# Fitting an antibody to a stress-response A/B barrel protein

How does an antibody grip a surface where charged side chains, small hydrophobic groups and exposed backbone lie side by side? Covering hydrocarbon is favorable, but polar groups stripped of water need new partners. This site on a stress-response A/B barrel domain-containing protein from Umbelopsis poses that problem.

Target: MTVVHVVLVKFKAEVGEAMKQELCNKVVSLKDVIPGIIKASAGKNFSDRSKGFEWGWVFEHTSKKDLDDYAVHPAHQEFVKLLGNYRTDILAFDYEI

Starting antibody Fv: VH: QVQLVQSGAEVKKPGSSVKVSCKASGGNVNSFAISWVRQAPGQGLEWMGWILPILGFANYAQKFQGRVIITADESSNTAYMELNSLKSEDTAVYYCAKIKKKRSKKPNKPSVLFLDIWGQGTMVTVSS VL: DIVLTQTPLSLPVSLGDQASISCRSSQSLDDGDGYNYPHWYLQKPGQSPKLLIYKTSNRASGVPDRFSGSGSGTDFTLKISRVEAEDLGVYFCSQVNAVLRSTFGAGTKLELK

Computed backbone of the complex, before any changes:
């Protein structure tokens, strides 16, 4: 069953919009090197019901196993380390379709 | 179509370092991962490591951990492989190759990865 | 790591012969849900390797249909139905795993008798 992995983030006050966009471009690039990713998108929130979450991304994975493999993939782990320098909060939400 | 063009042959002394370049054309180096593979004279292919240029992150074969540094520069559209503390056993042709991810024809099956485009190779000779 | 074992290491032929090269893997490949598939490369004398077959049986662009790949599990085969002079060189089987690590077989040299 396909897994949808939704991630929302809040950034430190000093982080500019160019850096936020760059981080989104980097996370989406993982779809080109991690074989279990079907689709990836990222973007800035435009609605007023986000509870302060500013940006997010949505990945589709081929299975729960592939989401687990994504989580420990070296490219993903390096991205998580990078993101950690800029974010204050993160929310993940996963479901099957 | 992406092409990879590598720097020219080099002759090095033991204990020195070499840095081989791999320039991409027909595509942006940040759009794909690059693998480095070497071939000693008369021998098979030996994988050295890969880089994902957009993240600046590289991963290395255990044999080369601590001696190899793989980098990329977006402004020159070029990847680099540096091998330190050279020994005569490092005499080889060094290749860069593009990693391709191809979507499965079957729904809900993972994509396949392979090396689709190779550079022309760079001969590195290590001799006293 | 996945070990790929090619046989034979040397394959002498006459032009027009059928040729068959075997690649055996230490782990099951092409098994439905995995990321690991064998690929085949031809390295002609003085050249870099060139992709011939990807994902067991798919010919790369420009590869003649006299080349075919088959197999499943741990046993895979590359066949050339009628060898031509341009087919001479060293054939490698290969795989790239989900974390982008590659392994290669030792190679099979296709050469004239």
């Amino acid at each position: 069953m396909t897994v949808v992995h939704v991630v929302l983030v809040k950034f430190k006050a000093e982080v500019g919009e160019a850096m936020k966009q760059e981080l989104c471009n980097k996370v989406v690039s993982l779809k080109d090197v991690i074989p279990g990713i079907i689709k990836a998108s990222a973007g800035k929130n435009f609605s007023d019901r986000s509870k302060g979450f500013e940006w997010g991304w949505v990945f589709e994975h081929t299975s729960k196993k592939d989401l687990d493999d994504y989580a420990v993939h070296p490219a993903h782990q390096e991205f998580v380390k990078l993101l950690g320098n800029y974010r204050t909060d993160i929310l993940a939400f996963d479901y099957e379709i | 179509q992406v092409q990879l063009v590598q720097s020219g042959a080099e002759v090095k002394k033991p204990g020195s370092s070499v840095k081989v370049s791999c320039k991409a054309s027909g595509g942006n180096v940040n759009s794909f991962a690059i693998s480095w593979v070497r071939q000693a004279p008369g021998q098979g292919l030996e994988w050295m490591g890969w880089i994902l240029p957009i993240l600046g992150f590289a991963n290395y074969a255990q044999k080369f951990q601590g001696r190899v540094i793989i980098t990329a520069d977006e402004s020159s559209n070029t990847a680099y492989m540096e091998l330190n503390s050279l020994k005569s056993e490092d005499t080889a042709v060094y290749y860069c190759a593009k990693i391709k991810k191809k979507r499965s024809k079957k729904p809900n099956k993972p994509s396949v990865l392979f090396l689709d485009i190779w550079g022309q190779g760079t001969m590195v000779t290590v001799s006293s | 790591d996945i070990v790929l074992t090619q046989t034979p290491l040397s394959l002498p032929v006459s032009l027009g012969d059928q040729a068959s090269i075997s690649c055996r893997s230490s782990q099951s490949l092409d098994d439905g849900d995995g990321y690991n598939y064998p690929h085949w490369y031809l390295q002609k004398p003085g050249q870099s390797p060139k992709l011939l077959i990807y994902k067991t049986s798919n010919r790369a662009s420009g590869v003649p249909d006299r080349f075919s790949g088959s197999g499943s599990g741990t046993d895979f085969t590359l066949k050339i139905s009628r060898v031509e002079a341009e087919d001479l060189g060293v054939y490698f089987c290969s795989q790239v795993n989900a974390v982008l690590r590659s392994t290669f077989g030792a190679g099979t040299k296709l050469e004239l008798k």

All structures and binding effects here come from computation rather than measurement. H: and L: mark the antibody's heavy and light chains, and unprefixed residues are the target's. Numbering is sequential along each chain. Each design modifies the template, the best antibody so far.

## H:I54P/H:N108D/L:L100W

Q: H:Ile54 touches Lys26 and Ser29, its backbone hydrogen-bonding to Lys26. H:Asn108 bonds to Thr2, and L:Leu100 rests on Val33. What do proline, aspartate and tryptophan do here?

A: They bring a large predicted loss, with no reliable binding pose. Proline may distort the backbone or tryptophan crowd Val33, but their effects cannot be separated.

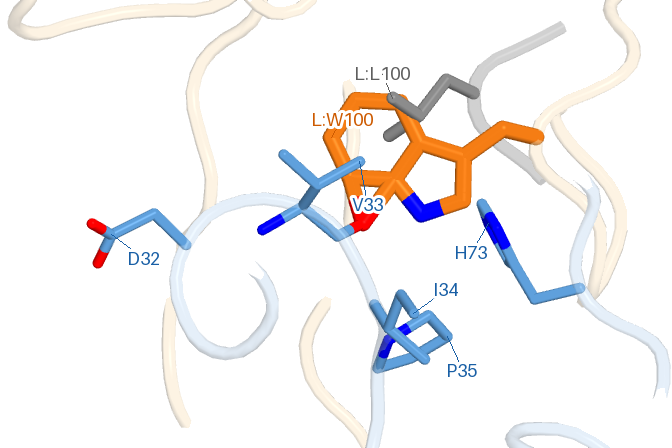
L:L100W near Val33, Pro35 and His73, with the old side chain gray, the new one orange and target residues blue. Dashes in these pictures mark polar contacts in a single prediction; the description keeps to bonds found in a majority of the models.

## L:L100Q

Q: What if only L:Leu100, against Val33, becomes glutamine?

A: The predicted loss is again large, and the complex is uncertain. A polar amide probably suits this hydrophobic spot poorly.

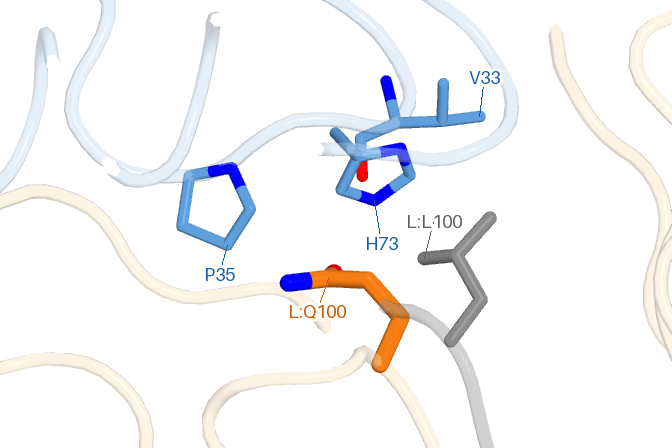
L:L100Q beside Val33, Pro35 and His73.

## H:P107R/H:N108T

Q: H:Pro107 has no lasting target contact, while H:Asn108 hydrogen-bonds to Thr2. How do arginine and threonine compare?

A: A predicted gain makes this the template. H:Arg107 lies against Ile38 and forms a salt bridge with Glu60, despite nearby Lys39, while H:Thr108 only grazes Thr2 and Thr62. The bridge plausibly helps, though neither substitution is tested alone.

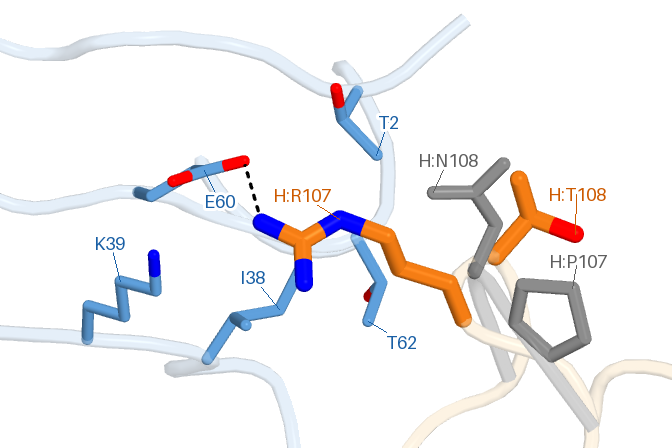
H:P107R/H:N108T with Thr2, Ile38, Lys39 and Glu60.

## H:F57Y/H:P110E/L:Y35N

Q: H:Phe57 meets Pro74 and Glu78. H:Pro110 and L:Tyr35 touch Pro35, and the tyrosine also hydrogen-bonds to Asp66 and Asp69. What follows from making all three more polar?

A: A loss is predicted. H:Tyr57 keeps its partners, but H:Glu110 makes no stable contact and L:Asn35 loses both aspartates, perhaps because it is too short.

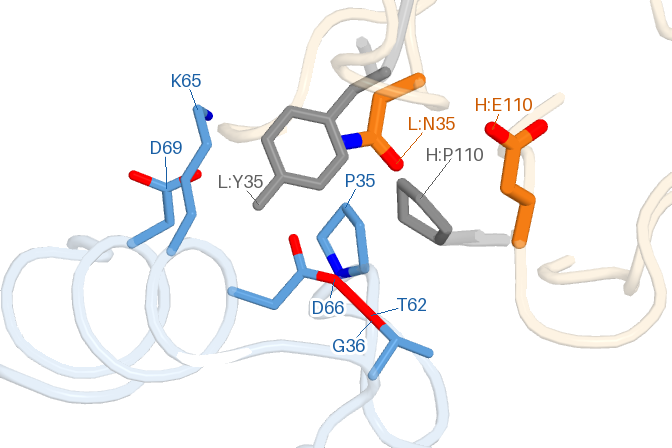
L:Y35N/H:P110E near Pro35, Asp66 and Asp69.

## H:A33Y

Q: H:Ala33 just brushes Val33. What happens with tyrosine?

A: The result is a large predicted loss, without a dependable pose. There may be no room for a ring.

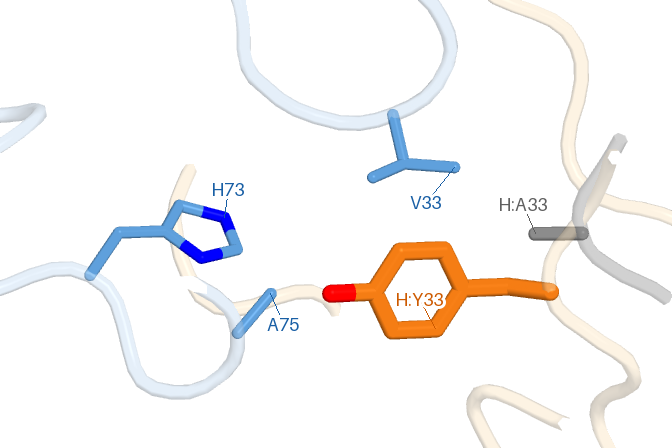
H:A33Y with Val33, His73 and Ala75.

## H:I54G/H:L55W/H:K101R

Q: H:Ile54 contacts Lys26 and Ser29, H:Leu55 contacts Lys26 and Phe79, and H:Lys101 hydrogen-bonds to the backbone of Lys31, Ile34 and Ile37. How do glycine, tryptophan and arginine fare?

A: Together they give a large predicted loss and no trustworthy placement. Glycine removes packing surface and tryptophan adds bulk, either of which might unsettle CDR-H2.

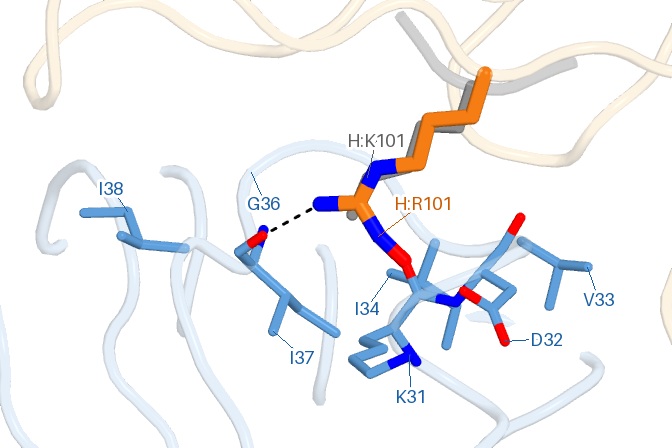
H:K101R near Lys31, Ile34 and Ile37.

## H:L113F

Q: H:Leu113, in CDR-H3, leans on Pro35. What does phenylalanine change?

A: It yields a predicted gain and joins the template. The ring spans Asp32, Val33, Ile34 and Pro35, and H:Trp50 now meets Val33. Broader packing probably outweighs the bond that H:Lys101 loses to Ile34.

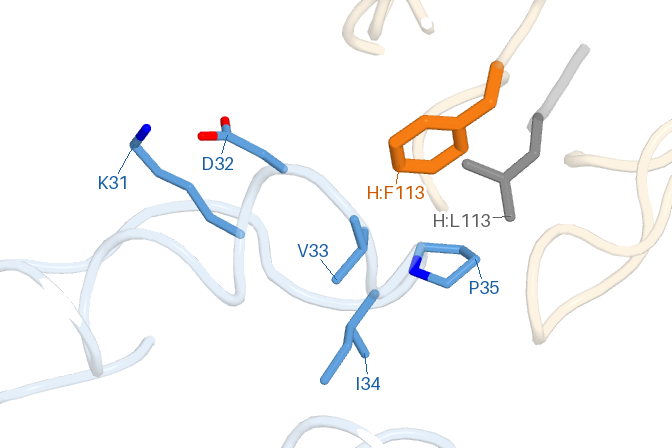
H:L113F beside the stretch from Lys31 to Pro35.

## H:K101R

Q: H:Lys101 now bonds to the backbone of Lys31 and Ile37. What does arginine do by itself?

A: This is a predicted gain, and the template takes it. Arginine keeps both partners and adds the backbone of Ile38, likely because its guanidinium offers more hydrogen-bond donors. That points to the CDR-H2 substitutions in the earlier triple, although the template has since changed.

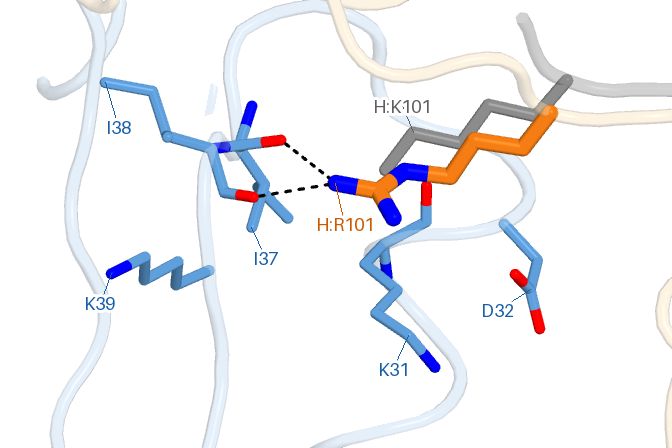
H:K101R with Lys31, Ile37 and Ile38.

## H:W50S

Q: H:Trp50 sits against Val33. How does serine compare?

A: A large loss is predicted, and no clear pose emerges. Removing the indole may leave a cavity or deprive neighboring loops of support.

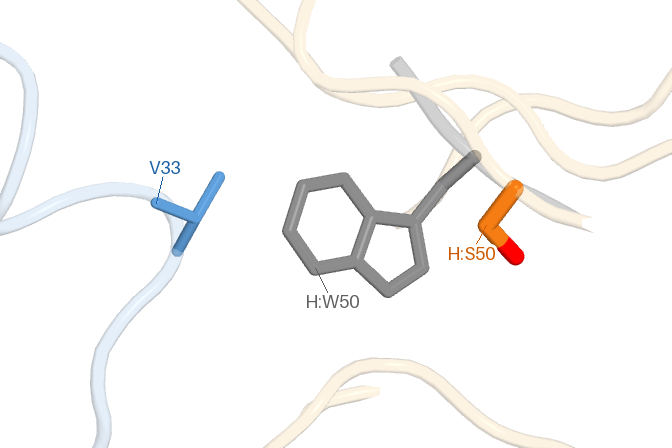
H:W50S next to Val33.

## H:R107I

Q: In this template, H:Arg107 only skims Thr2, Ile38, Glu60, Thr62 and Ile97. What if it becomes isoleucine?

A: The design shows a predicted loss. H:Ile107 grazes Ile38 alone, while H:Pro110 and H:Ser111 lose contacts with Pro35. Arginine may help position the loop through attraction to Glu60.

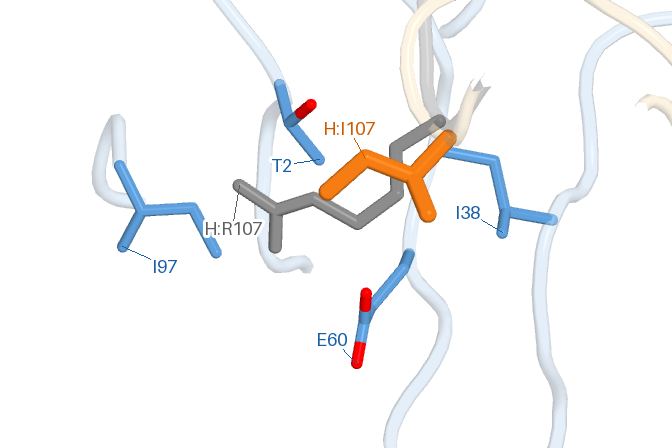
H:R107I among Thr2, Ile38, Glu60 and Ile97.

## H:L55V

Q: H:Leu55 lies against Ala75, Glu78 and Phe79 on a target helix. What does valine do there?

A: It causes a large predicted loss. Valine reaches only Glu78, and H:Phe57 loses its own contact with that residue. Hydrophobicity apparently needs enough reach to be useful here.

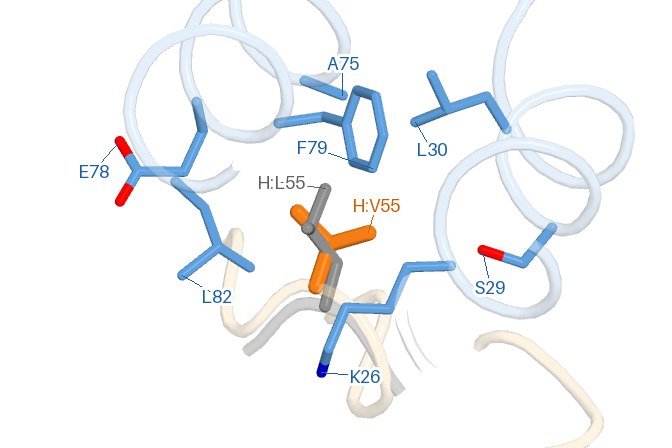
H:L55V near Ala75, Glu78 and Phe79.

## H:R103L/H:F113L

Q: H:Arg103 touches the similarly charged Lys39, and H:Phe113 covers Asp32, Ile34 and Pro35. What if both become leucine?

A: The predicted loss is large. H:Leu103 skims Ile37 and Ile38, while H:Leu113 contacts just Val33 and Pro35. Given phenylalanine's earlier effect alone, losing the ring is the likelier cause.

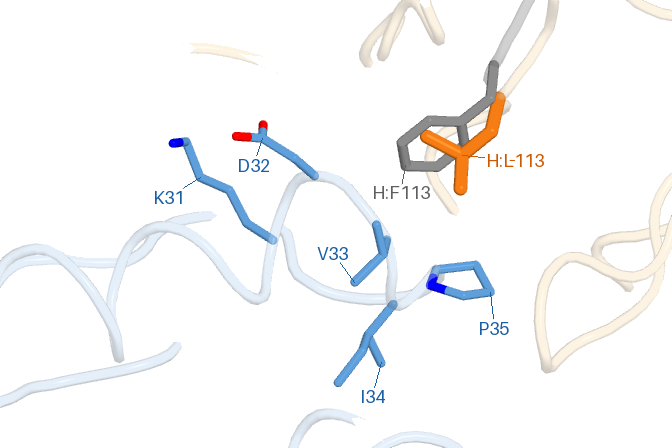
H:F113L alongside Asp32, Val33, Ile34 and Pro35.

## H:R103L/H:S111G/H:V112T

Q: H:Arg103 neighbors Lys39, H:Ser111 shares a backbone hydrogen bond with Pro35, and H:Val112 has no persistent contact. How do leucine, glycine and threonine fare?

A: They produce a predicted gain and enter the template. None grips the target, but H:Arg107 settles on Ile38, H:Phe113 regains Val33, and L:Asp33 forms a salt bridge with Lys65. Reduced repulsion or a more flexible loop could contribute, but no substitution can be credited alone.

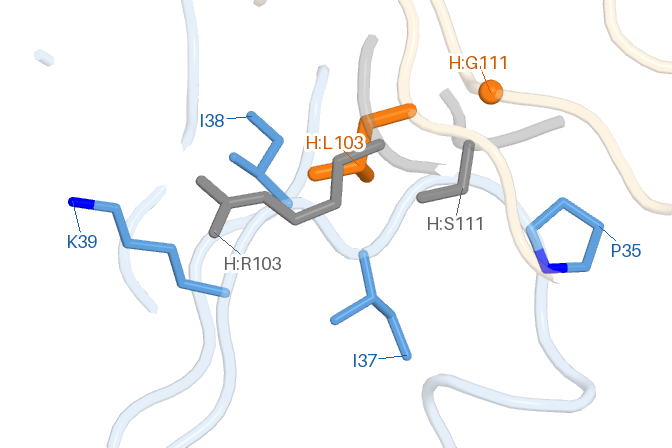
H:R103L/H:S111G with Pro35, Ile37, Ile38 and Lys39.

## H:I99Y

Q: H:Ile99 lightly touches Asp32. What comes of tyrosine?

A: A predicted loss follows. Tyrosine finds no steady target partner, and L:Leu100 leaves Pro35. The contacts offer no clear explanation.

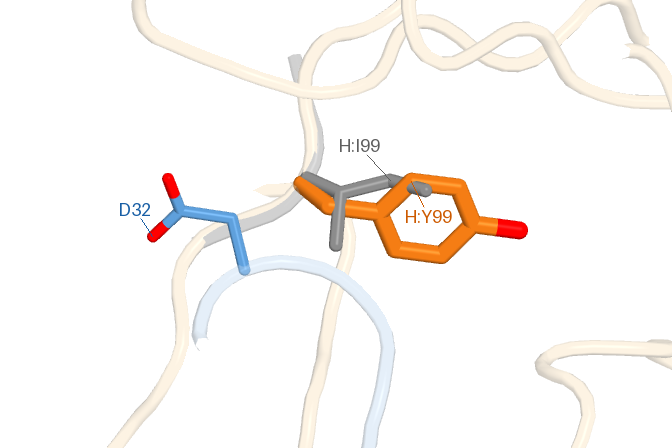
H:I99Y near Asp32.

## H:F57I/L:A98L/L:L100R

Q: H:Phe57 covers Pro74, Ala75 and Glu78, the L:Ala98 backbone bonds to His73, and L:Leu100 touches Val33 and Pro35. What do isoleucine, leucine and arginine bring?

A: The combination suffers a large predicted loss. H:Ile57 loses Pro74, L:Leu98 trades the His73 bond for contact with Val33, and L:Arg100 disengages. Each could contribute, and arginine, like glutamine, probably mismatches this hydrophobic spot.

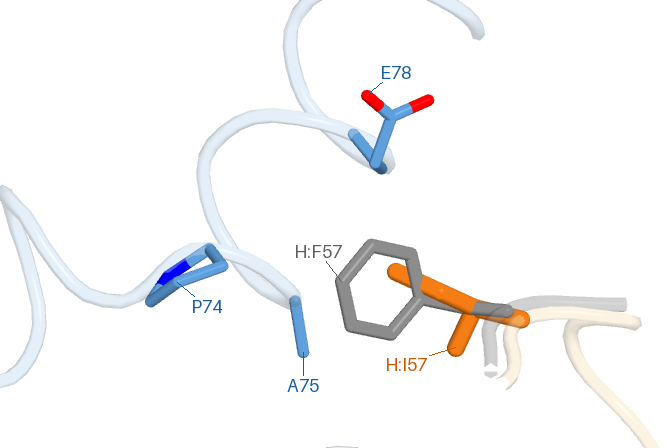
H:F57I beside Pro74, Ala75 and Glu78.

## What this target wants

The best design carries H:K101R/H:R103L/H:P107R/H:N108T/H:S111G/H:V112T/H:L113F, all in CDR-H3. It shows a large predicted gain over the start, with a confidently modelled interface.

Its sequence: VH: QVQLVQSGAEVKKPGSSVKVSCKASGGNVNSFAISWVRQAPGQGLEWMGWILPILGFANYAQKFQGRVIITADESSNTAYMELNSLKSEDTAVYYCAKIKRKLSKKRTKPGTFFLDIWGQGTMVTVSS VL: DIVLTQTPLSLPVSLGDQASISCRSSQSLDDGDGYNYPHWYLQKPGQSPKLLIYKTSNRASGVPDRFSGSGSGTDFTLKISRVEAEDLGVYFCSQVNAVLRSTFGAGTKLELK

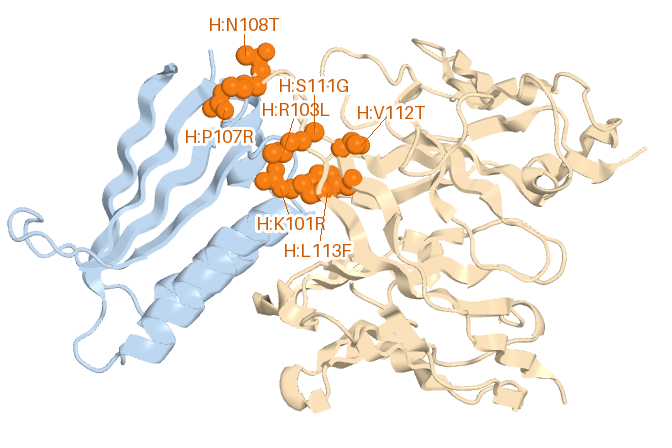
The whole final complex, with the target pale blue, the antibody pale orange and substituted side chains as orange spheres.

The predictions favor hydrophobic cover over Val33 and Pro35, supplied by aromatic H:Trp50 and H:Phe113 and aliphatic L:Leu100. Along the helix from Pro74 to Phe79, they favor the reach of H:Leu55 and probably a ring at H:57.

Among polar partners, they favor H:Arg101 against the backbone of Ile37 and Ile38, and H:Arg107 near Glu60. Evidence for keeping H:Ile54, L:Tyr35 and L:Ala98, and for a neutral H:103 near Lys39, is weaker because it comes from combined substitutions.

They disfavor shrinking H:Trp50 or H:Leu55, making L:100 polar, and placing tyrosine at H:33 or H:99, where light contact need not mean spare room.